# Fitting a Minibinder to a DUF3618 Domain-Containing Protein

A lone tyrosine projects from a helix of the target, a DUF3618 domain-containing protein, amid small side chains and arginines. A 92-residue minibinder was modelled against this surface.

Target sequence: MGNSDLRRLDREIQATTKKLEAVRRGESWPMNGRERRAMARALASGSYRAARGRSTGRAEEQIDSTGGGAEMRLNAELTALHGERQRLITEAARAKAQKKSSGWF

Starting binder: SSSDEAVEQILNFLKSQIESLEAKGKEDSEEYKKLKKAYEKVKNGKEAEEEDFDPIENSADDPAFWDFLRILVQENDPKGLAFIAKAVAALQ

All structures and binding effects described here were computed rather than measured. Each candidate carried two binder mutations and was compared with the baseline, the best design up to that point. Residues belong to the binder unless assigned to the target.

## 1. A6V and F53H

This pair was predicted to destabilize the complex greatly, leaving no reliable binding geometry. Ala6 had only grazed target Ala51, whereas loop residue Phe53 had covered target Ala44, Ser45 and Tyr48. The more polar histidine probably suited that patch poorly.

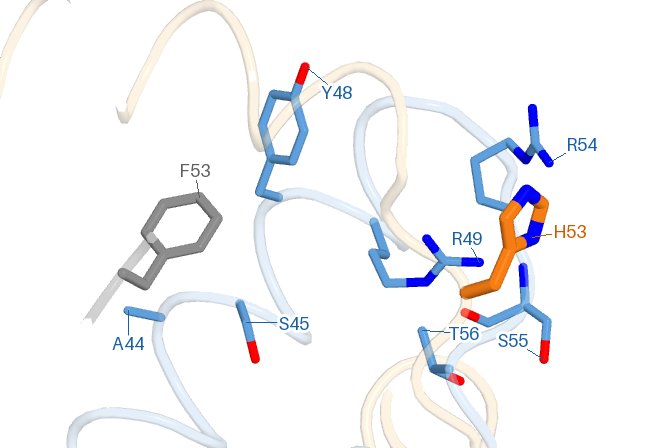
F53H is overlaid on the baseline near target Ala44, Ser45 and Tyr48, with the old side chain gray, the new orange and target residues blue. Here and below, any dashes link polar atoms that lie close in one sampled model; the text counts only contacts that most of the models share.

## 2. D62N and A90M

These mutations were predicted to be strongly deleterious, and docking became uncertain. Asp62 had made no lasting contact. Ala90, in helix 4, had hydrogen-bonded through its backbone to target Gly26 and Ser28 and touched target Met39 and Leu43. The contacts did not establish a cause.

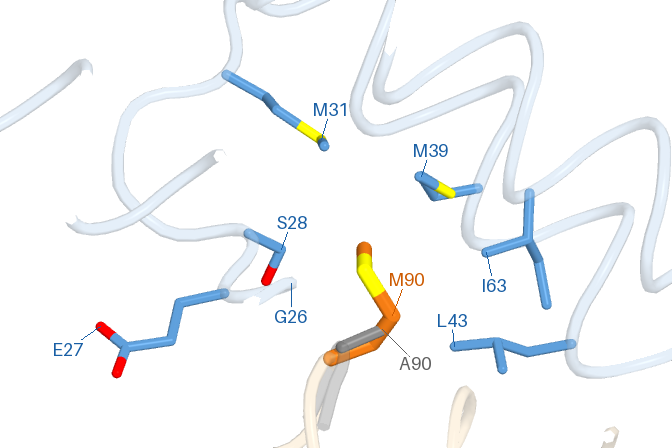
A90M is shown with target Gly26, Ser28, Met39 and Leu43.

## 3. E50A and F83Q

Predicted binding diminished sharply, with no dependable placement. Glu50 had formed a salt bridge with target Arg58 and a hydrogen bond with target Gln62. Phe83, in helix 4, had nestled among target Leu43, Gly46, Ala59 and Ile63. Losing either the charge or the ring could have been costly.

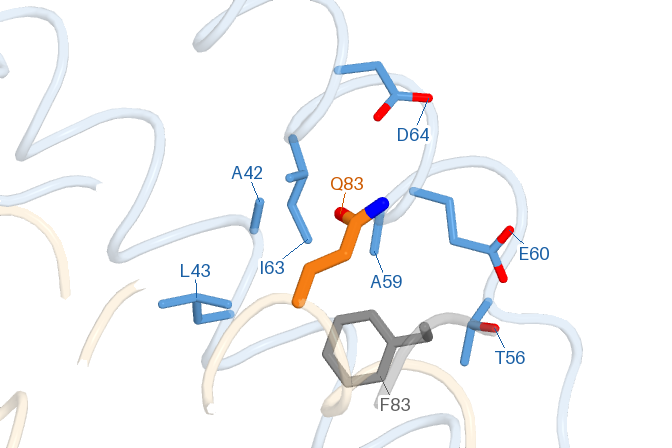
F83Q is overlaid near target Leu43, Ala59 and Ile63.

## 4. I10Y and K46E

This candidate was predicted to stabilize the complex and became the baseline. In helix 1, Tyr10 lay against target Tyr48, as isoleucine had. Glu46 kept a backbone hydrogen bond to target Arg52 but lost one to target Tyr48. The binder shifted, and Glu47 exchanged target Arg49 for Arg52 while Glu50 picked up that Arg49. A more acidic loop plausibly complemented these arginines, although Tyr10 may also have contributed.

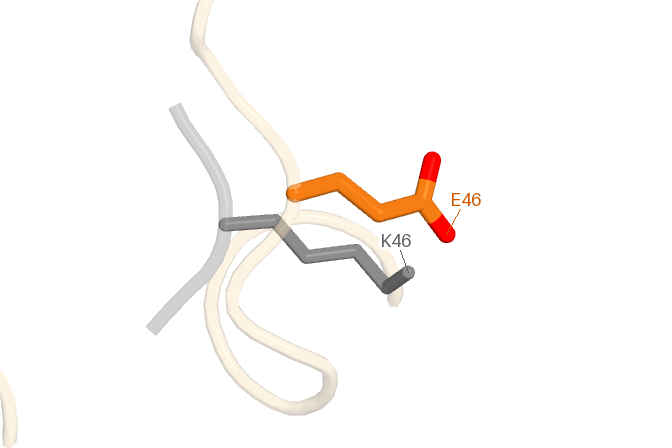
K46E is shown with no target residue close enough to draw.

## 5. A48D and L91A

The pair was predicted to diminish binding severely, and no convincing complex emerged. Ala48 had rested on target Tyr48, and Leu91 on target Leu43. Placing a charge beside the ring or shortening the leucine may have spoiled nonpolar packing.

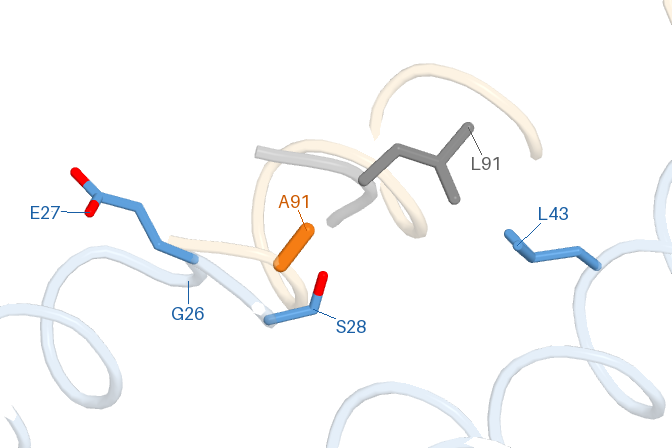
L91A is overlaid near target Gly26, Glu27, Ser28 and Leu43.

## 6. F53E and A90M

A large destabilization was predicted, without a settled orientation. Ala90 had hydrogen-bonded to target Ser28. Replacing Phe53 with a carboxylate removed the aromatic cover over target Ala44 and Tyr48, a likely cause, though not one tested alone.

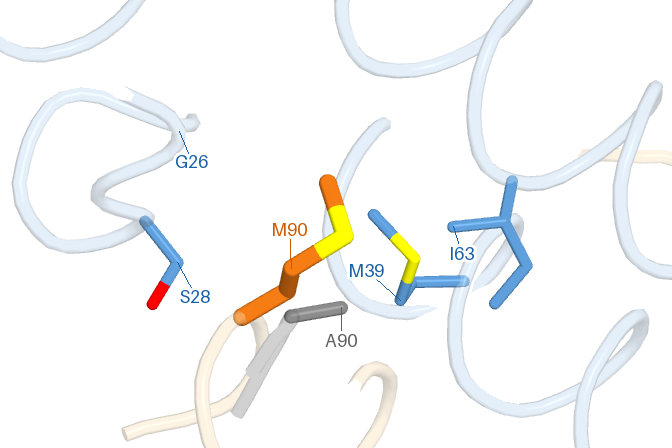
A90M appears beside target Gly26, Ser28, Met39 and Ile63.

## 7. D54Y and F83I

This combination was predicted to be highly deleterious and could not be placed reliably. Asp54 had only brushed target Arg41 in this baseline, whereas Phe83 had packed extensively. Isoleucine remained hydrophobic, but its shorter, branched shape perhaps could not fill the ring's space.

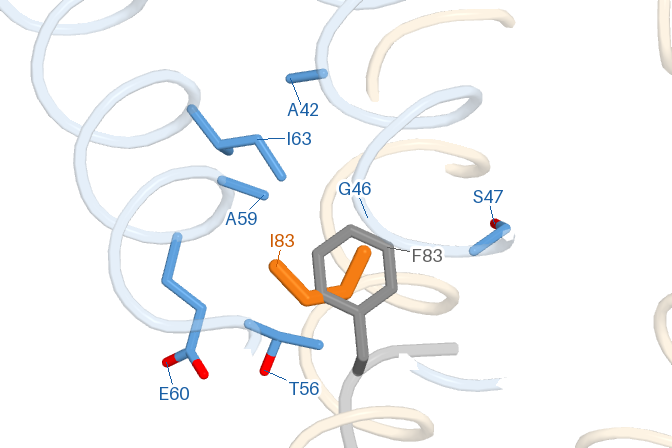
F83I is shown among target Gly46, Ser47, Ala59 and Ile63.

## 8. Y10W and K86R

These mutations were predicted to diminish binding. Trp10 reached target Ala44 as well as Tyr48. Arg86 kept lysine's salt bridge to target Asp64 and added one to target Glu60, but stopped packing against target Ile63. The acidic loop also lost bonds to target Arg49 and Arg52, so the losses may have outweighed the gains.

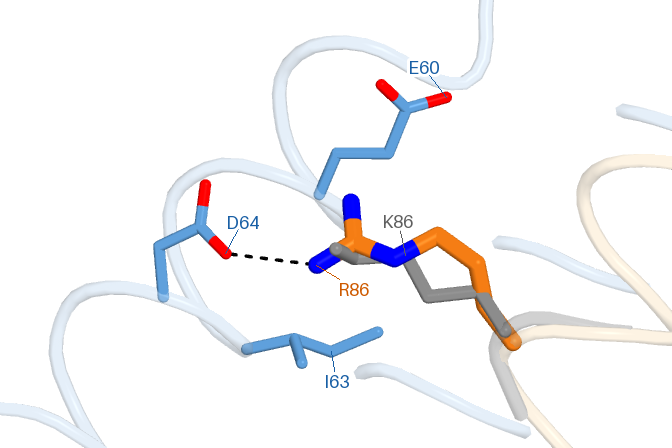
K86R is shown with target Glu60, Ile63 and Asp64.

## 9. E47L and L91E

The candidate was predicted to destabilize the complex markedly, leaving its arrangement unresolved. Leucine could not reproduce the salt bridges from Glu47 to target Arg52 and Arg54, while glutamate brought charge where Leu91 had met target Leu43. Either mismatch might have been responsible.

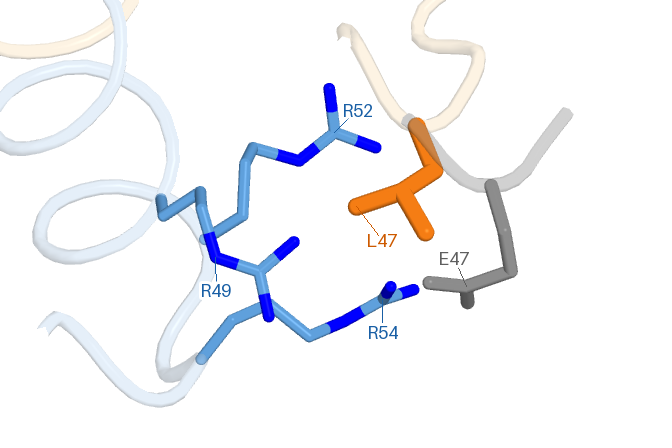
E47L appears beside target Arg49, Arg52 and Arg54.

## 10. L69N and A87S

Predicted binding fell steeply, and no trustworthy fit remained. Leu69, in helix 3, had skimmed target Ser47, and Ala87 had packed against target Leu43. Added polarity may have disturbed the interface or the binder's own helix packing.

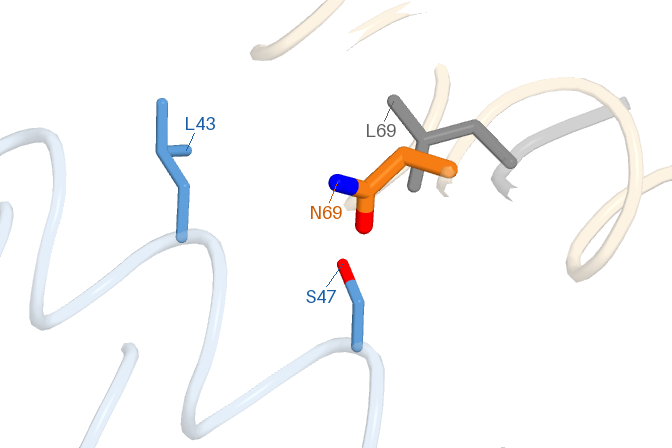
L69N is overlaid near target Leu43 and Ser47.

## 11. I56D and A89R

This pair was predicted to be strongly deleterious. Ile56 had packed against target Ala44, but aspartate merely brushed target Arg37. Arg89 made firmer contact with target Gly26, while Ala48 left target Tyr48. Lost nonpolar packing offered a plausible explanation.

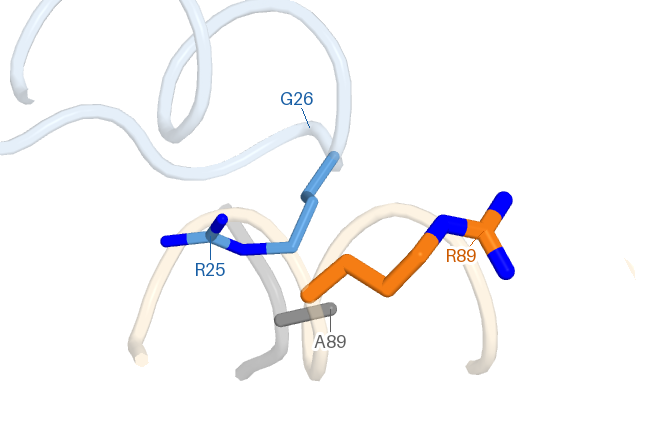
A89R is shown with target Arg25 and Gly26.

## 12. D54S and F83A

The mutations were predicted to diminish binding greatly, with no well-defined complex. Asp54 had little contact to lose, but trimming Phe83 to a methyl group presumably vacated the hollow between target Leu43 and Ile63.

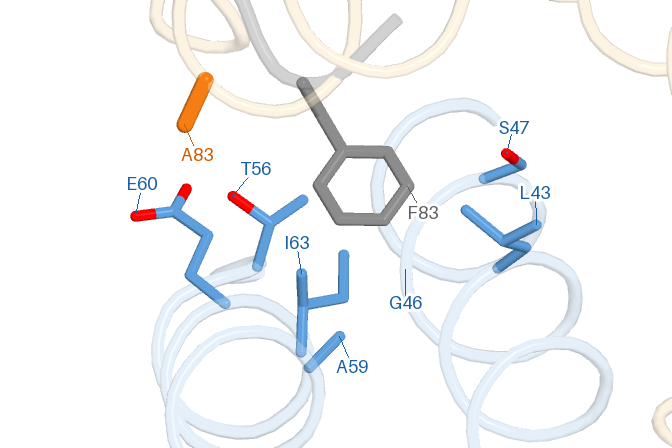
F83A is overlaid among target Leu43, Gly46, Ala59 and Ile63.

## 13. V42I and A90M

This candidate was predicted to be roughly neutral and was not carried forward. Ile42, in helix 2, preserved contact with target Tyr48. Met90 retained the backbone bonds to target Ser28 and reached target Met39 and Ile63, while Glu46 lost its bond to target Arg52. Methionine could therefore fit, pointing toward F53E as the problem in candidate 6.

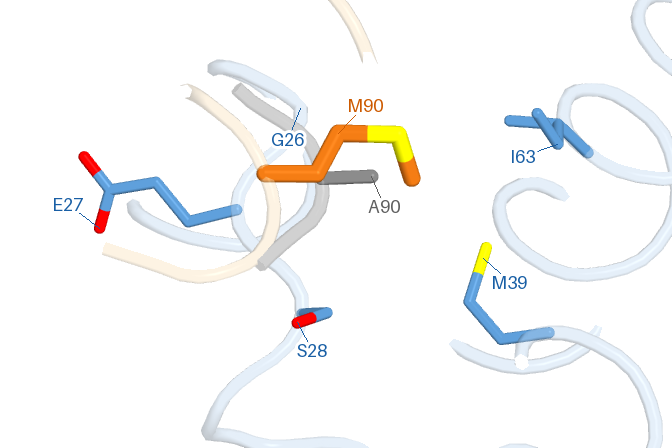
A90M is shown near target Ser28, Met39 and Ile63.

## 14. K79D and F83Q

A severe loss of stability was predicted for the complex. Asp79 lost lysine's faint contact with target Arg54, and Gln83 only grazed target Glu60. The binder moved, separating Val42 from target Tyr48, consistent with Phe83 having served as an anchor.

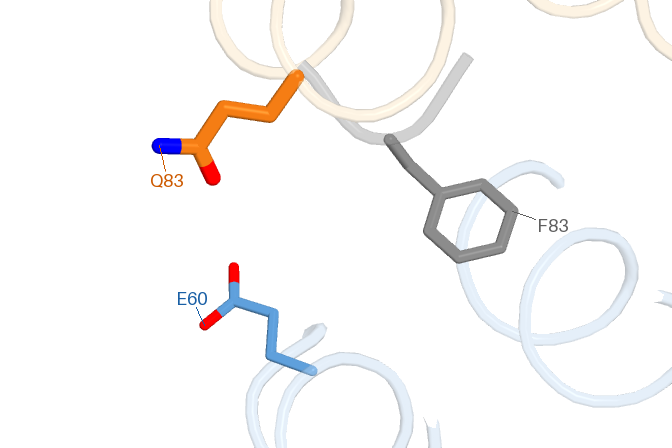
F83Q is shown by target Glu60, with the baseline binder superimposed on the candidate.

## 15. I56Y and L69Q

The pair was predicted to be very deleterious, and the binding mode became uncertain. Tyrosine may have been too bulky where Ile56 had met target Ala44. Alternatively, polar glutamine may have been a poor substitute for Leu69 near target Ser47.

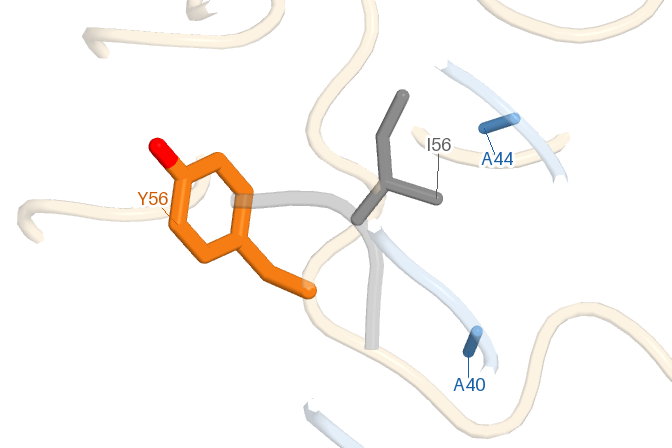
I56Y is overlaid near target Ala40 and Ala44.

## 16. S59L and V73E

This pair was predicted to boost binding greatly and became the baseline. Loop residue Ser59 had hydrogen-bonded to the backbone of target Ala40; leucine instead packed against target Ala40 and Leu43. Glu73, like valine, made no persistent target contact. Elsewhere, Ala6 and Val7 settled onto target Ala51, and Tyr10 hydrogen-bonded to the backbone of target Ala44. Added hydrophobic burial was a plausible cause, although neither mutation was tested alone.

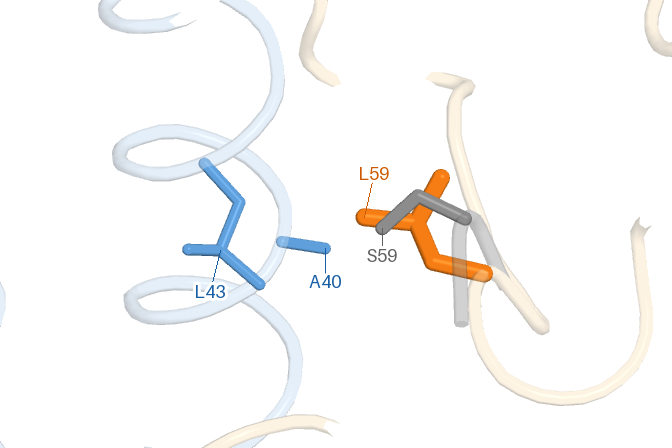
S59L is shown by target Ala40 and Leu43, with the preceding binder superimposed on the candidate.

## 17. D54Y and L59F

These mutations were predicted to destabilize the complex substantially. In this baseline Asp54 formed a salt bridge with target Arg41, which tyrosine forfeited. Phe59 contacted target Leu43 and Ala44 rather than Ala40, and Ile56 lost its hold on that Ala44. Lost charge pairing or crowding could have been responsible.

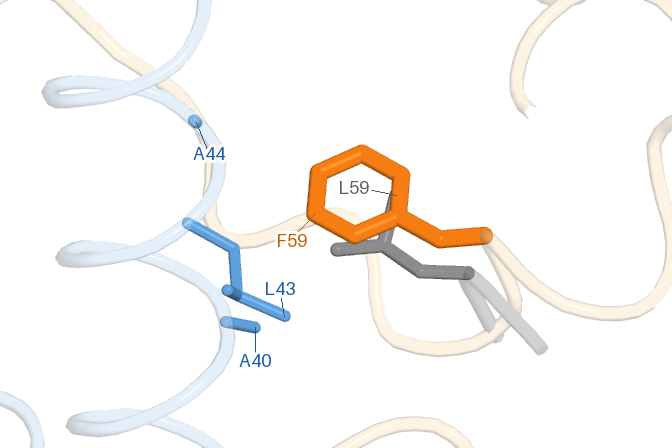
L59F appears with target Ala40, Leu43 and Ala44.

## 18. F68R and A82Y

The candidate was predicted to diminish binding sharply. Phe68, in helix 3, had covered target Ser47 and Ala51, whereas arginine found no steady partner. Position 82 traded a glancing contact with target Glu60 for one with target Ser47, and the binder shifted. A flexible cation probably replaced the ring poorly on this arginine-flanked surface.

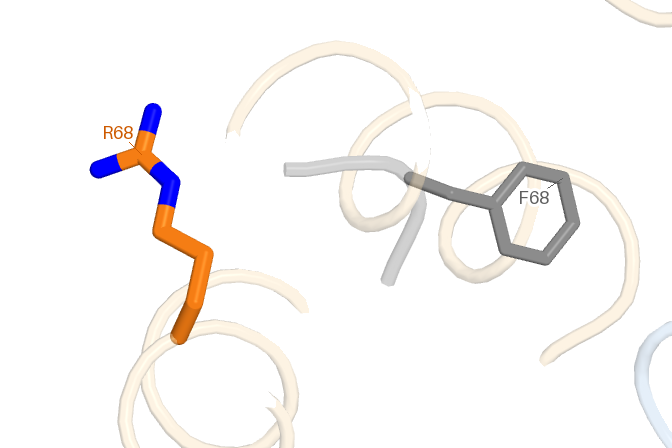
F68R is shown without target neighbors, with the baseline binder superimposed on the candidate.

## What the predictions favored

Candidate 16 was the best overall. It carried I10Y, K46E, S59L and V73E and was predicted to bind far better than the start, through a confidently modelled interface.

Final binder: SSSDEAVEQYLNFLKSQIESLEAKGKEDSEEYKKLKKAYEKVKNGEEAEEEDFDPIENLADDPAFWDFLRILEQENDPKGLAFIAKAVAALQ

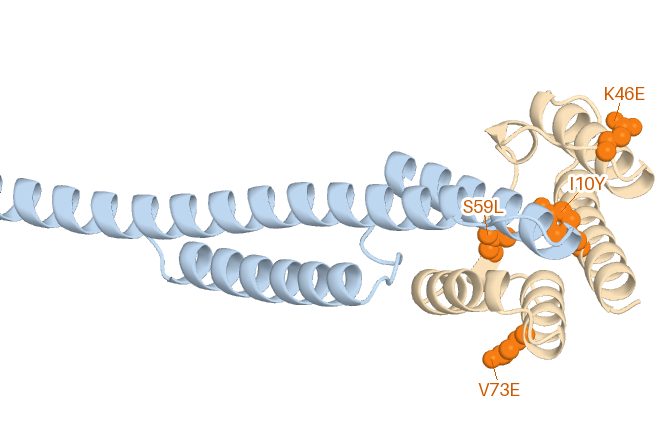
The final complex is shown with the target pale blue, the binder pale orange and side chains differing from the start as orange spheres.

The predictions favored aromatic rings against the target's small helical residues: Phe83 by Gly46 and Ala59, Phe53 over Ala44 and Ser45, and Phe68 over Ser47 and Ala51. Tyr10, Ala48, Phe53 and valine or isoleucine at position 42 surrounded target Tyr48. Aliphatic Ile56 and Leu59 suited the patch formed by target Ala40, Leu43 and Ala44.

Around this core, the models favored acidic Glu47, Glu50 and Asp54 facing target arginines, and Lys86 facing target Asp64. Position 90 bonded to target Ser28 through its backbone and could accommodate alanine or methionine.

Because mutations came in pairs, individual preferences remained inferences. The predictions argued against removing the phenylalanine rings, making nonpolar positions 48, 56, 69 or 91 polar, giving up the loop's salt bridges, or placing aromatic bulk at positions 56 and 59.